Client: The target is a gamma-glutamylcyclotransferase family protein from Desulfobulbus, possibly one domain of it: MNQFLFVYGTLKQGFPNHSLMKGAYCIGAGHTARKFAMYKHVVPYVIKGQAVTHIHGEVYSIHPSMLETLDLFEGNPVWNCRELVDVVLDADASQVSAWMYFSDTAVGDLVESGVYTRD

My starting nanobody, numbered sequentially along its chain, is: QVQLVESGGGLVQPGGSLRLSCAASGIILSLYAVGWYRQAPGKQRELVARSISADITRYADSVKGRFTISRDNDKSTVYLQMNSLKPEDTAVYYCNIIGLSDDASGGEISWGQGTQVTVSS

Where is the site?

Consultant: It spans the target's helical Leu72 and Phe73 and loops bearing Asn17, His41, Trp79, Thr105 and Arg118. All structures and binding effects here are model predictions, and experiments could disagree. Mutations are in the nanobody, and the partners I name are the target's.

Client: What about R58Y+I109L?

Consultant: Arg58 in CDR2 lies against Trp79 and hydrogen-bonds to Thr105; Ile109 in CDR3 touches Phe73. Predicted affinity falls sharply from the start, our reference. No reliable binding arrangement emerges, so the cause is unclear.

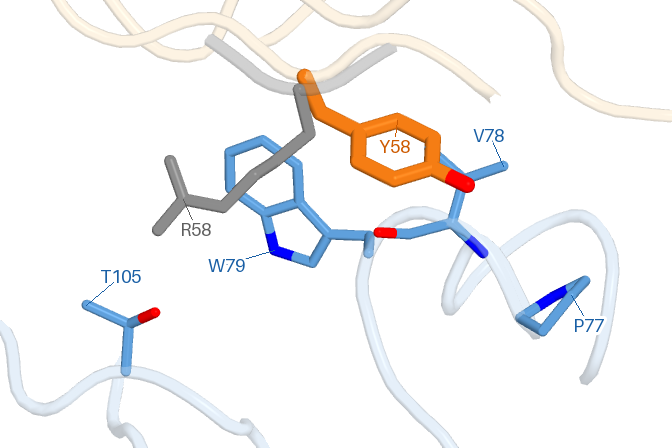
R58Y, overlaid on the earlier pose near Trp79 and Thr105, with the old side chain gray, the new orange and target residues blue. Throughout, dashed lines are the polar contacts of just the one model drawn; the text goes by what most predictions agree on, which may be fewer bonds.

Client: And I56H+I98F+L100V?

Consultant: Ile56 contacts His41, Trp79 and Val107, Ile98 meets Phe73, and Leu100 meets Val42. Again predicted affinity falls steeply, without a dependable pose. The new rings may fit poorly.

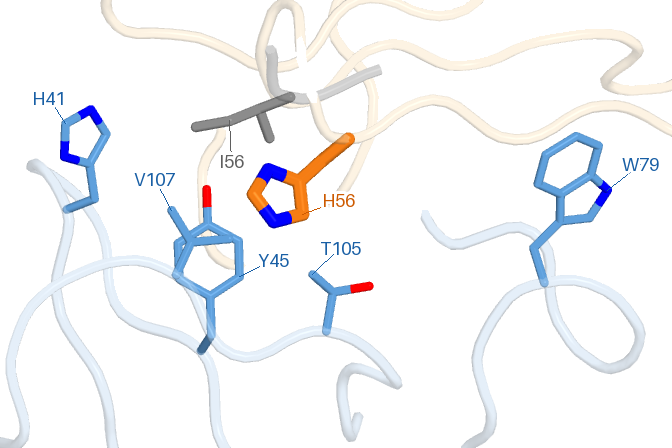
I56H near target His41, Trp79 and Val107.

Client: How does I52Y+T57A fare?

Consultant: Ile52 rests on Trp79, which Thr57 only grazes. Predicted affinity falls. Tyr52 lies on Val42 and Val43 instead, Ala57 has no lasting contact, and the binder's Ile56 also leaves Trp79. Tyrosine may be too bulky there.

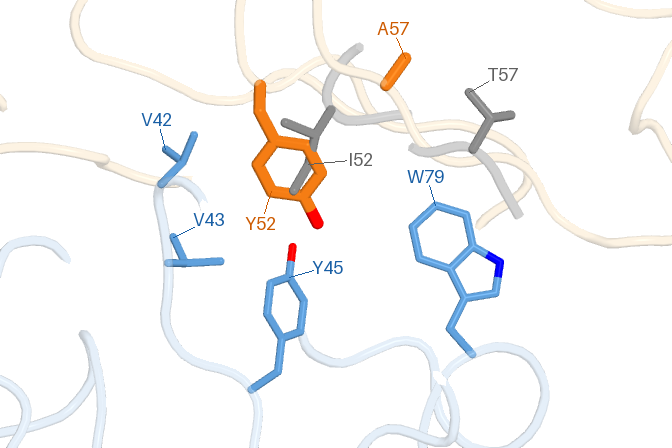
I52Y+T57A with target Val42, Val43 and Trp79.

Client: What happens with S53D+I56L?

Consultant: Ser53 has no regular partner, while Ile56 touches His41, Trp79 and Val107. Predicted affinity rises greatly, making this the reference. Asp53 presses against His41 and hydrogen-bonds to it, Leu56 keeps His41 and Trp79, and the binder's Ile52 gains Val42. A carboxylate suits histidine, though either mutation could contribute.

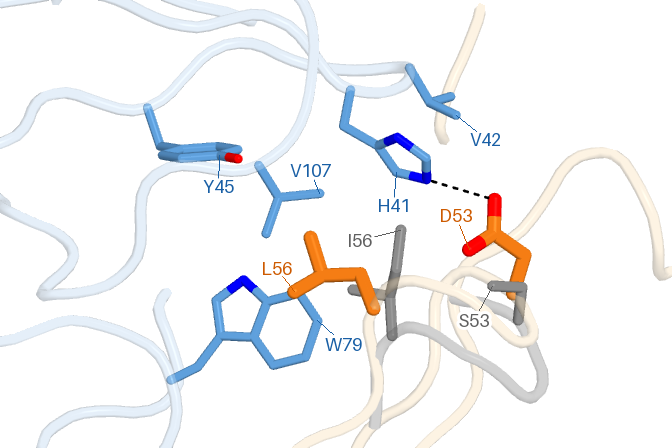
S53D+I56L beside target His41, Val42 and Trp79.

Client: And D55G+R58M+D102S?

Consultant: Asp55 touches His41, Arg58 engages Trp79 and Thr105, and Asp102 forms a salt bridge with Arg118. There is a large fall in predicted affinity. The pose moves: Gly55 loses His41, Met58 keeps only Trp79, and Ser102 merely brushes Pro16 and Arg118. The binder's Tyr37 and Arg50 also lose their bonds to Leu72's backbone. Removing polar anchors probably loosens the fit.

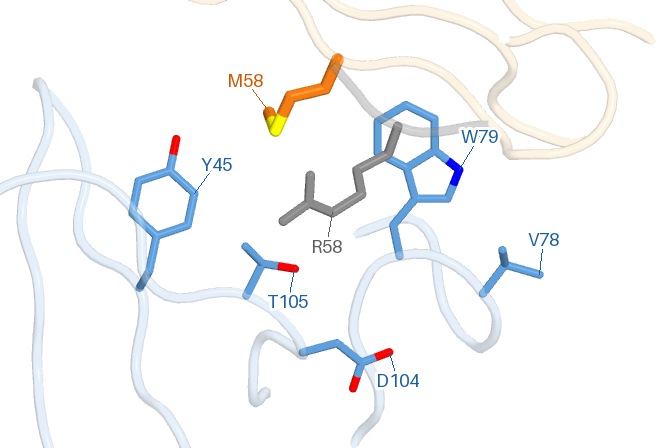
R58M near target Trp79 and Thr105.

Client: What does S101F+I109Y do?

Consultant: Ser101 skims Pro16, and Ile109 sits on Leu72 and Phe73. Predicted affinity holds about level, so the reference stays. Phe101 reaches Val42, and Tyr109 meets Leu20 and Phe73. Both places seem to accommodate rings without net benefit.

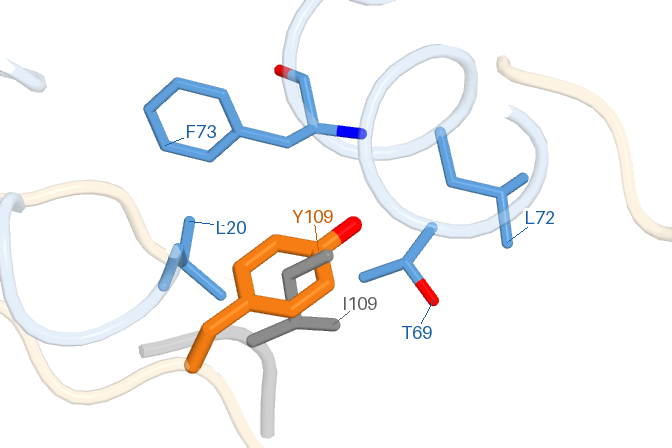
I109Y with target Leu20, Leu72 and Phe73.

Client: How about R50K+G99Q?

Consultant: Arg50 lies on Trp79 and bonds to the backbones of Leu72 and Phe73; Gly99's backbone bonds to Asn17. Predicted affinity falls a long way. Gln99 keeps its bond and adds Pro16, while Lys50 keeps Trp79 and Phe73 but loses Leu72. Arginine's broad guanidinium may suit these backbone carbonyls better.

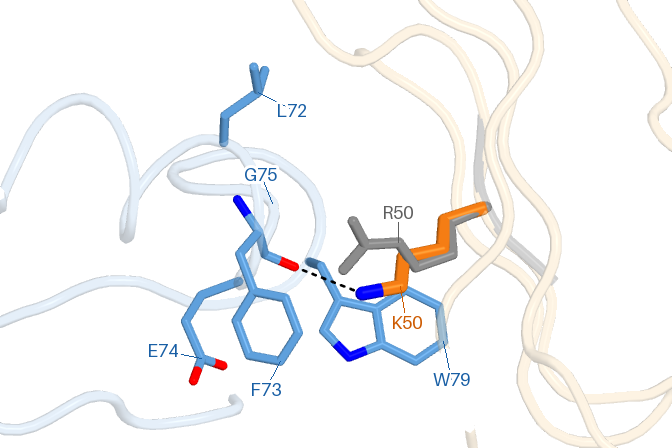
R50K near target Leu72, Phe73 and Trp79.

Client: And D53Q+E108V?

Consultant: Asp53 holds His41, and Glu108 hardly reaches Ser19 and Leu20. This brings a steep fall in predicted affinity. Gln53 still hydrogen-bonds to His41 but no longer nestles against it, Val108 has no steady partner, and nonpolar contacts with Val42, Phe73 and Val78 disappear elsewhere. Aspartate's shortness or charge may matter.

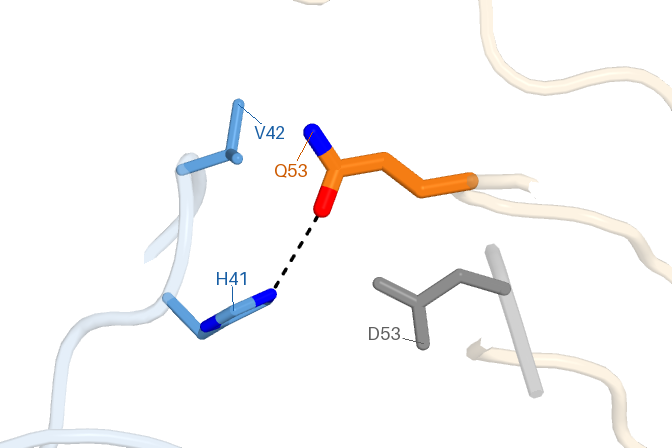
D53Q beside target His41 and Val42.

Client: What of G99P+L100V+G106P?

Consultant: Gly99 bonds to Asn17, Leu100 covers Val42 and Val43, and Gly106 has no consistent contact. Predicted affinity rises, and all three mutations enter the reference. Pro99 keeps the backbone bond and also leans on Asn17, Val100 retains both valines, and Pro106 grazes Pro16 and Ser19. The prolines plausibly stiffen CDR3.

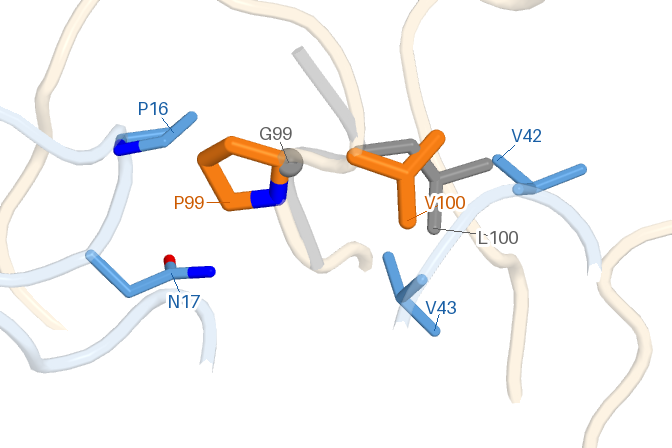
G99P+L100V with target Asn17, Val42 and Val43.

Client: And R50Y+I98D+D102Q?

Consultant: Arg50 engages Phe73's backbone and Trp79, Ile98 rests on Phe73, and Asp102 pairs with Arg118. Predicted affinity falls heavily, and no trustworthy pose results. Putting a charge against Phe73 while removing two charged anchors is probably costly.

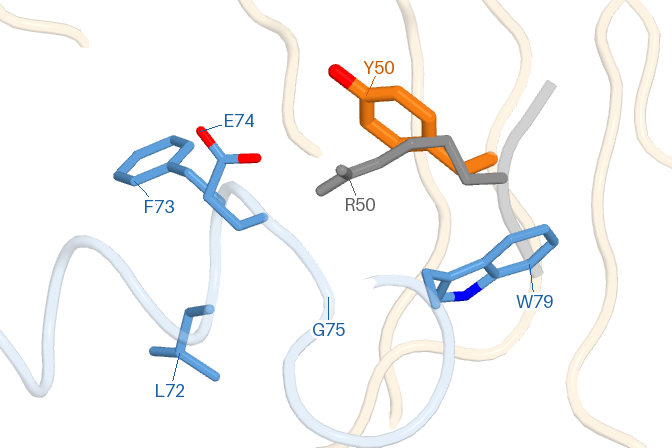
R50Y near target Phe73 and Trp79.

Client: How does R58K+I109M compare?

Consultant: Arg58 now touches Trp79 and Thr105, hydrogen-bonding to Ser103, Thr105 and Trp79's backbone. Ile109 only skims Leu20, Thr69 and Phe73. Predicted affinity rises, so this becomes the reference. Lys58 keeps those bonds and adds a salt bridge to Asp104, while Met109 settles on Leu72 and Phe73. Flexible methionine may fit that greasy patch better, though the mutations' shares are unknown.

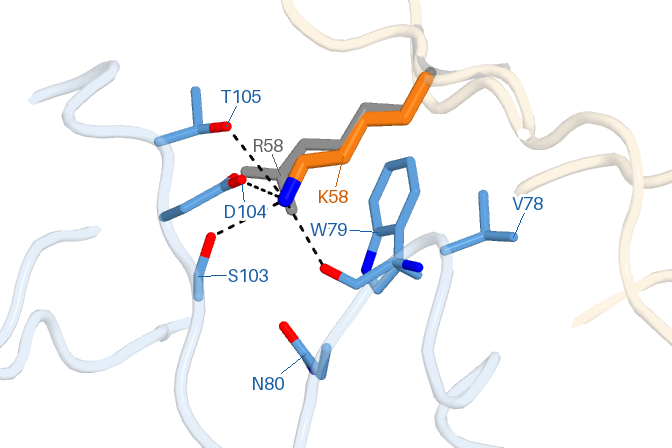
R58K with target Trp79, Ser103, Asp104 and Thr105.

Client: What about L56D+D102N+E108Q?

Consultant: Leu56 lies against His41 and Trp79, Asp102 pairs with Arg118, and Glu108 brushes Ser19 and Leu20. The fall in predicted affinity is large. Asp56 leaves His41, bonds to Tyr45 and touches Trp79 and Val107. Asn102 meets Pro16 and Arg118 without a salt bridge, and Gln108 grazes Leu20. Likely costs are the lost ion pair and a charge in nonpolar surroundings.

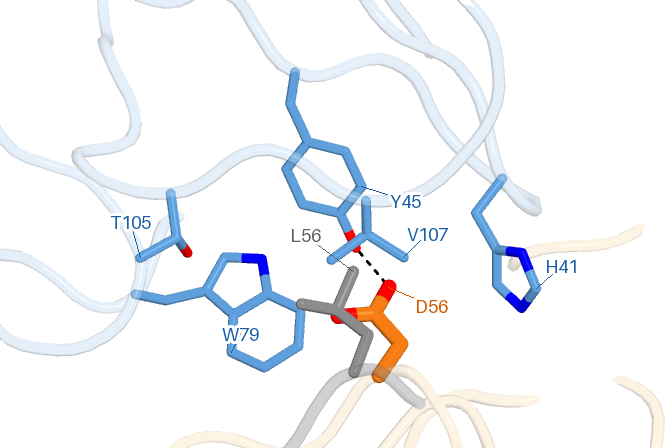
L56D near target His41, Tyr45, Trp79 and Val107.

Client: And R50Y+D55E+G107I?

Consultant: Arg50 engages Phe73's backbone and Trp79, Asp55 touches His41, and Gly107's backbone bonds to Pro16 and Ser19. Predicted affinity falls markedly. Tyr50 keeps only Trp79, Glu55 stays on His41, and Ile107 loses both bonds. Arginine's loss is a suspect, since every mutant replacing Arg50 fares badly.

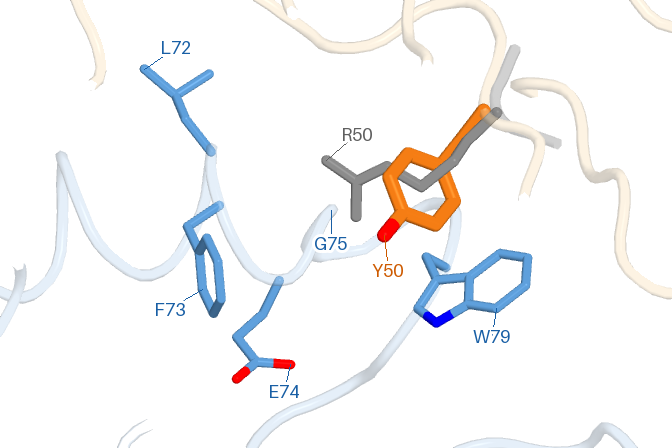
R50Y beside target Phe73, Glu74 and Trp79.

Client: How does K58M+D102F do?

Consultant: Lys58 bonds to Trp79, Ser103, Asp104 and Thr105, and Asp102 pairs with Arg118. Predicted affinity falls. Met58 only rests on Trp79, and Phe102 lies against Phe15, Pro16 and Arg118. The added nonpolar contact apparently cannot replace the salt bridges and hydrogen bonds.

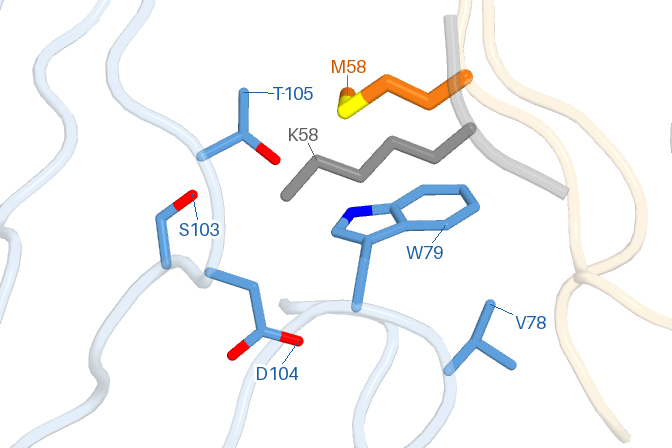
K58M near target Trp79, Asp104 and Thr105.

Client: And Y59G+G107L?

Consultant: Tyr59 grazes Val78, and Gly107 bonds to Pro16 and Ser19. Predicted affinity is essentially unchanged, and the reference stays. Gly59 still grazes Val78, which the binder's Ala60 now contacts, and Leu107 just brushes Ser19 and Leu20. Gly107's bonds seem dispensable, or their loss is offset.

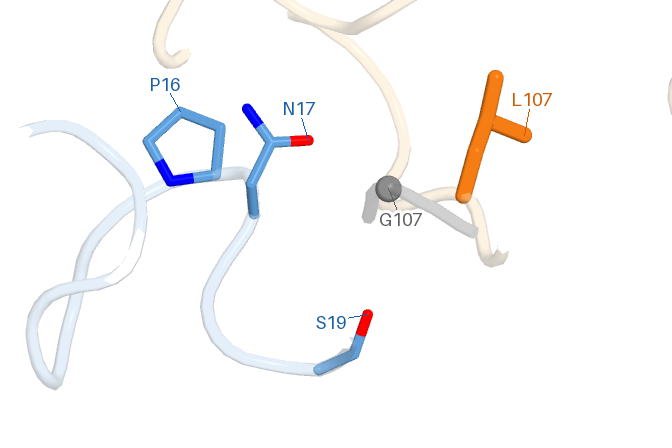
G107L with target Pro16, Asn17 and Ser19.

Client: What about K58R+I98V+P106T?

Consultant: Lys58 holds Trp79 and the Ser103 to Thr105 stretch, Ile98 meets Phe73, and Pro106 skims Pro16 and Ser19. Here predicted affinity falls. Arg58 makes the same contacts, salt bridge included, and Val98 keeps Phe73. Thr106 has no stable partner, and the binder's Gly107 loses its Pro16 bond. Contacts explain little here; a looser CDR3 or valine's smaller size may contribute.

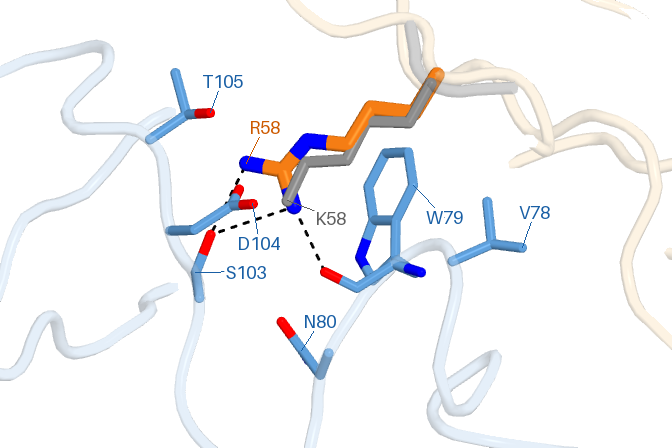
K58R near target Trp79, Ser103, Asp104 and Thr105.

Client: Which design is best overall?

Consultant: The one carrying S53D+I56L+R58K+G99P+L100V+G106P+I109M, with a confidently modelled interface and predicted affinity far above the start: QVQLVESGGGLVQPGGSLRLSCAASGIILSLYAVGWYRQAPGKQRELVARSIDADLTKYADSVKGRFTISRDNDKSTVYLQMNSLKPEDTAVYYCNIIPVSDDASPGEMSWGQGTQVTVSS

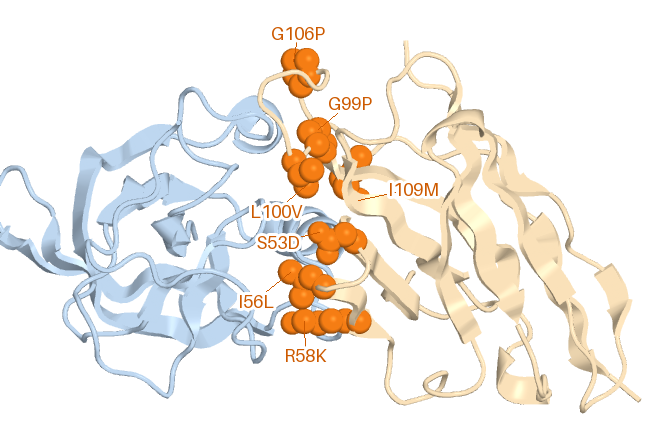
The final complex, target pale blue and binder pale orange, with changed side chains as orange spheres.

Client: So what does this target want?

Consultant: Mutations came in groups, so individual roles are inferred. The predictions favor nonpolar cover: Ile52 and Leu56 on the target's Trp79, Ile98 and Met109 on its Phe73, and Val100 on its Val42 and Val43. The binder's framework Tyr37, Arg45 and Leu47, never varied, hold the target's Leu72, Gly75 and Val78.

They also favor charged anchors on the binder: Arg50 for Phe73's backbone, Asp53 for His41, a positive residue at 58 for Asp104, and Asp102 for Arg118. Prolines at binder positions 99 and 106 appear helpful. The predictions argue against neutralizing those anchors, replacing Arg50 even with lysine, putting rings at 52, 56 or 98, and placing acids at 56 or 98.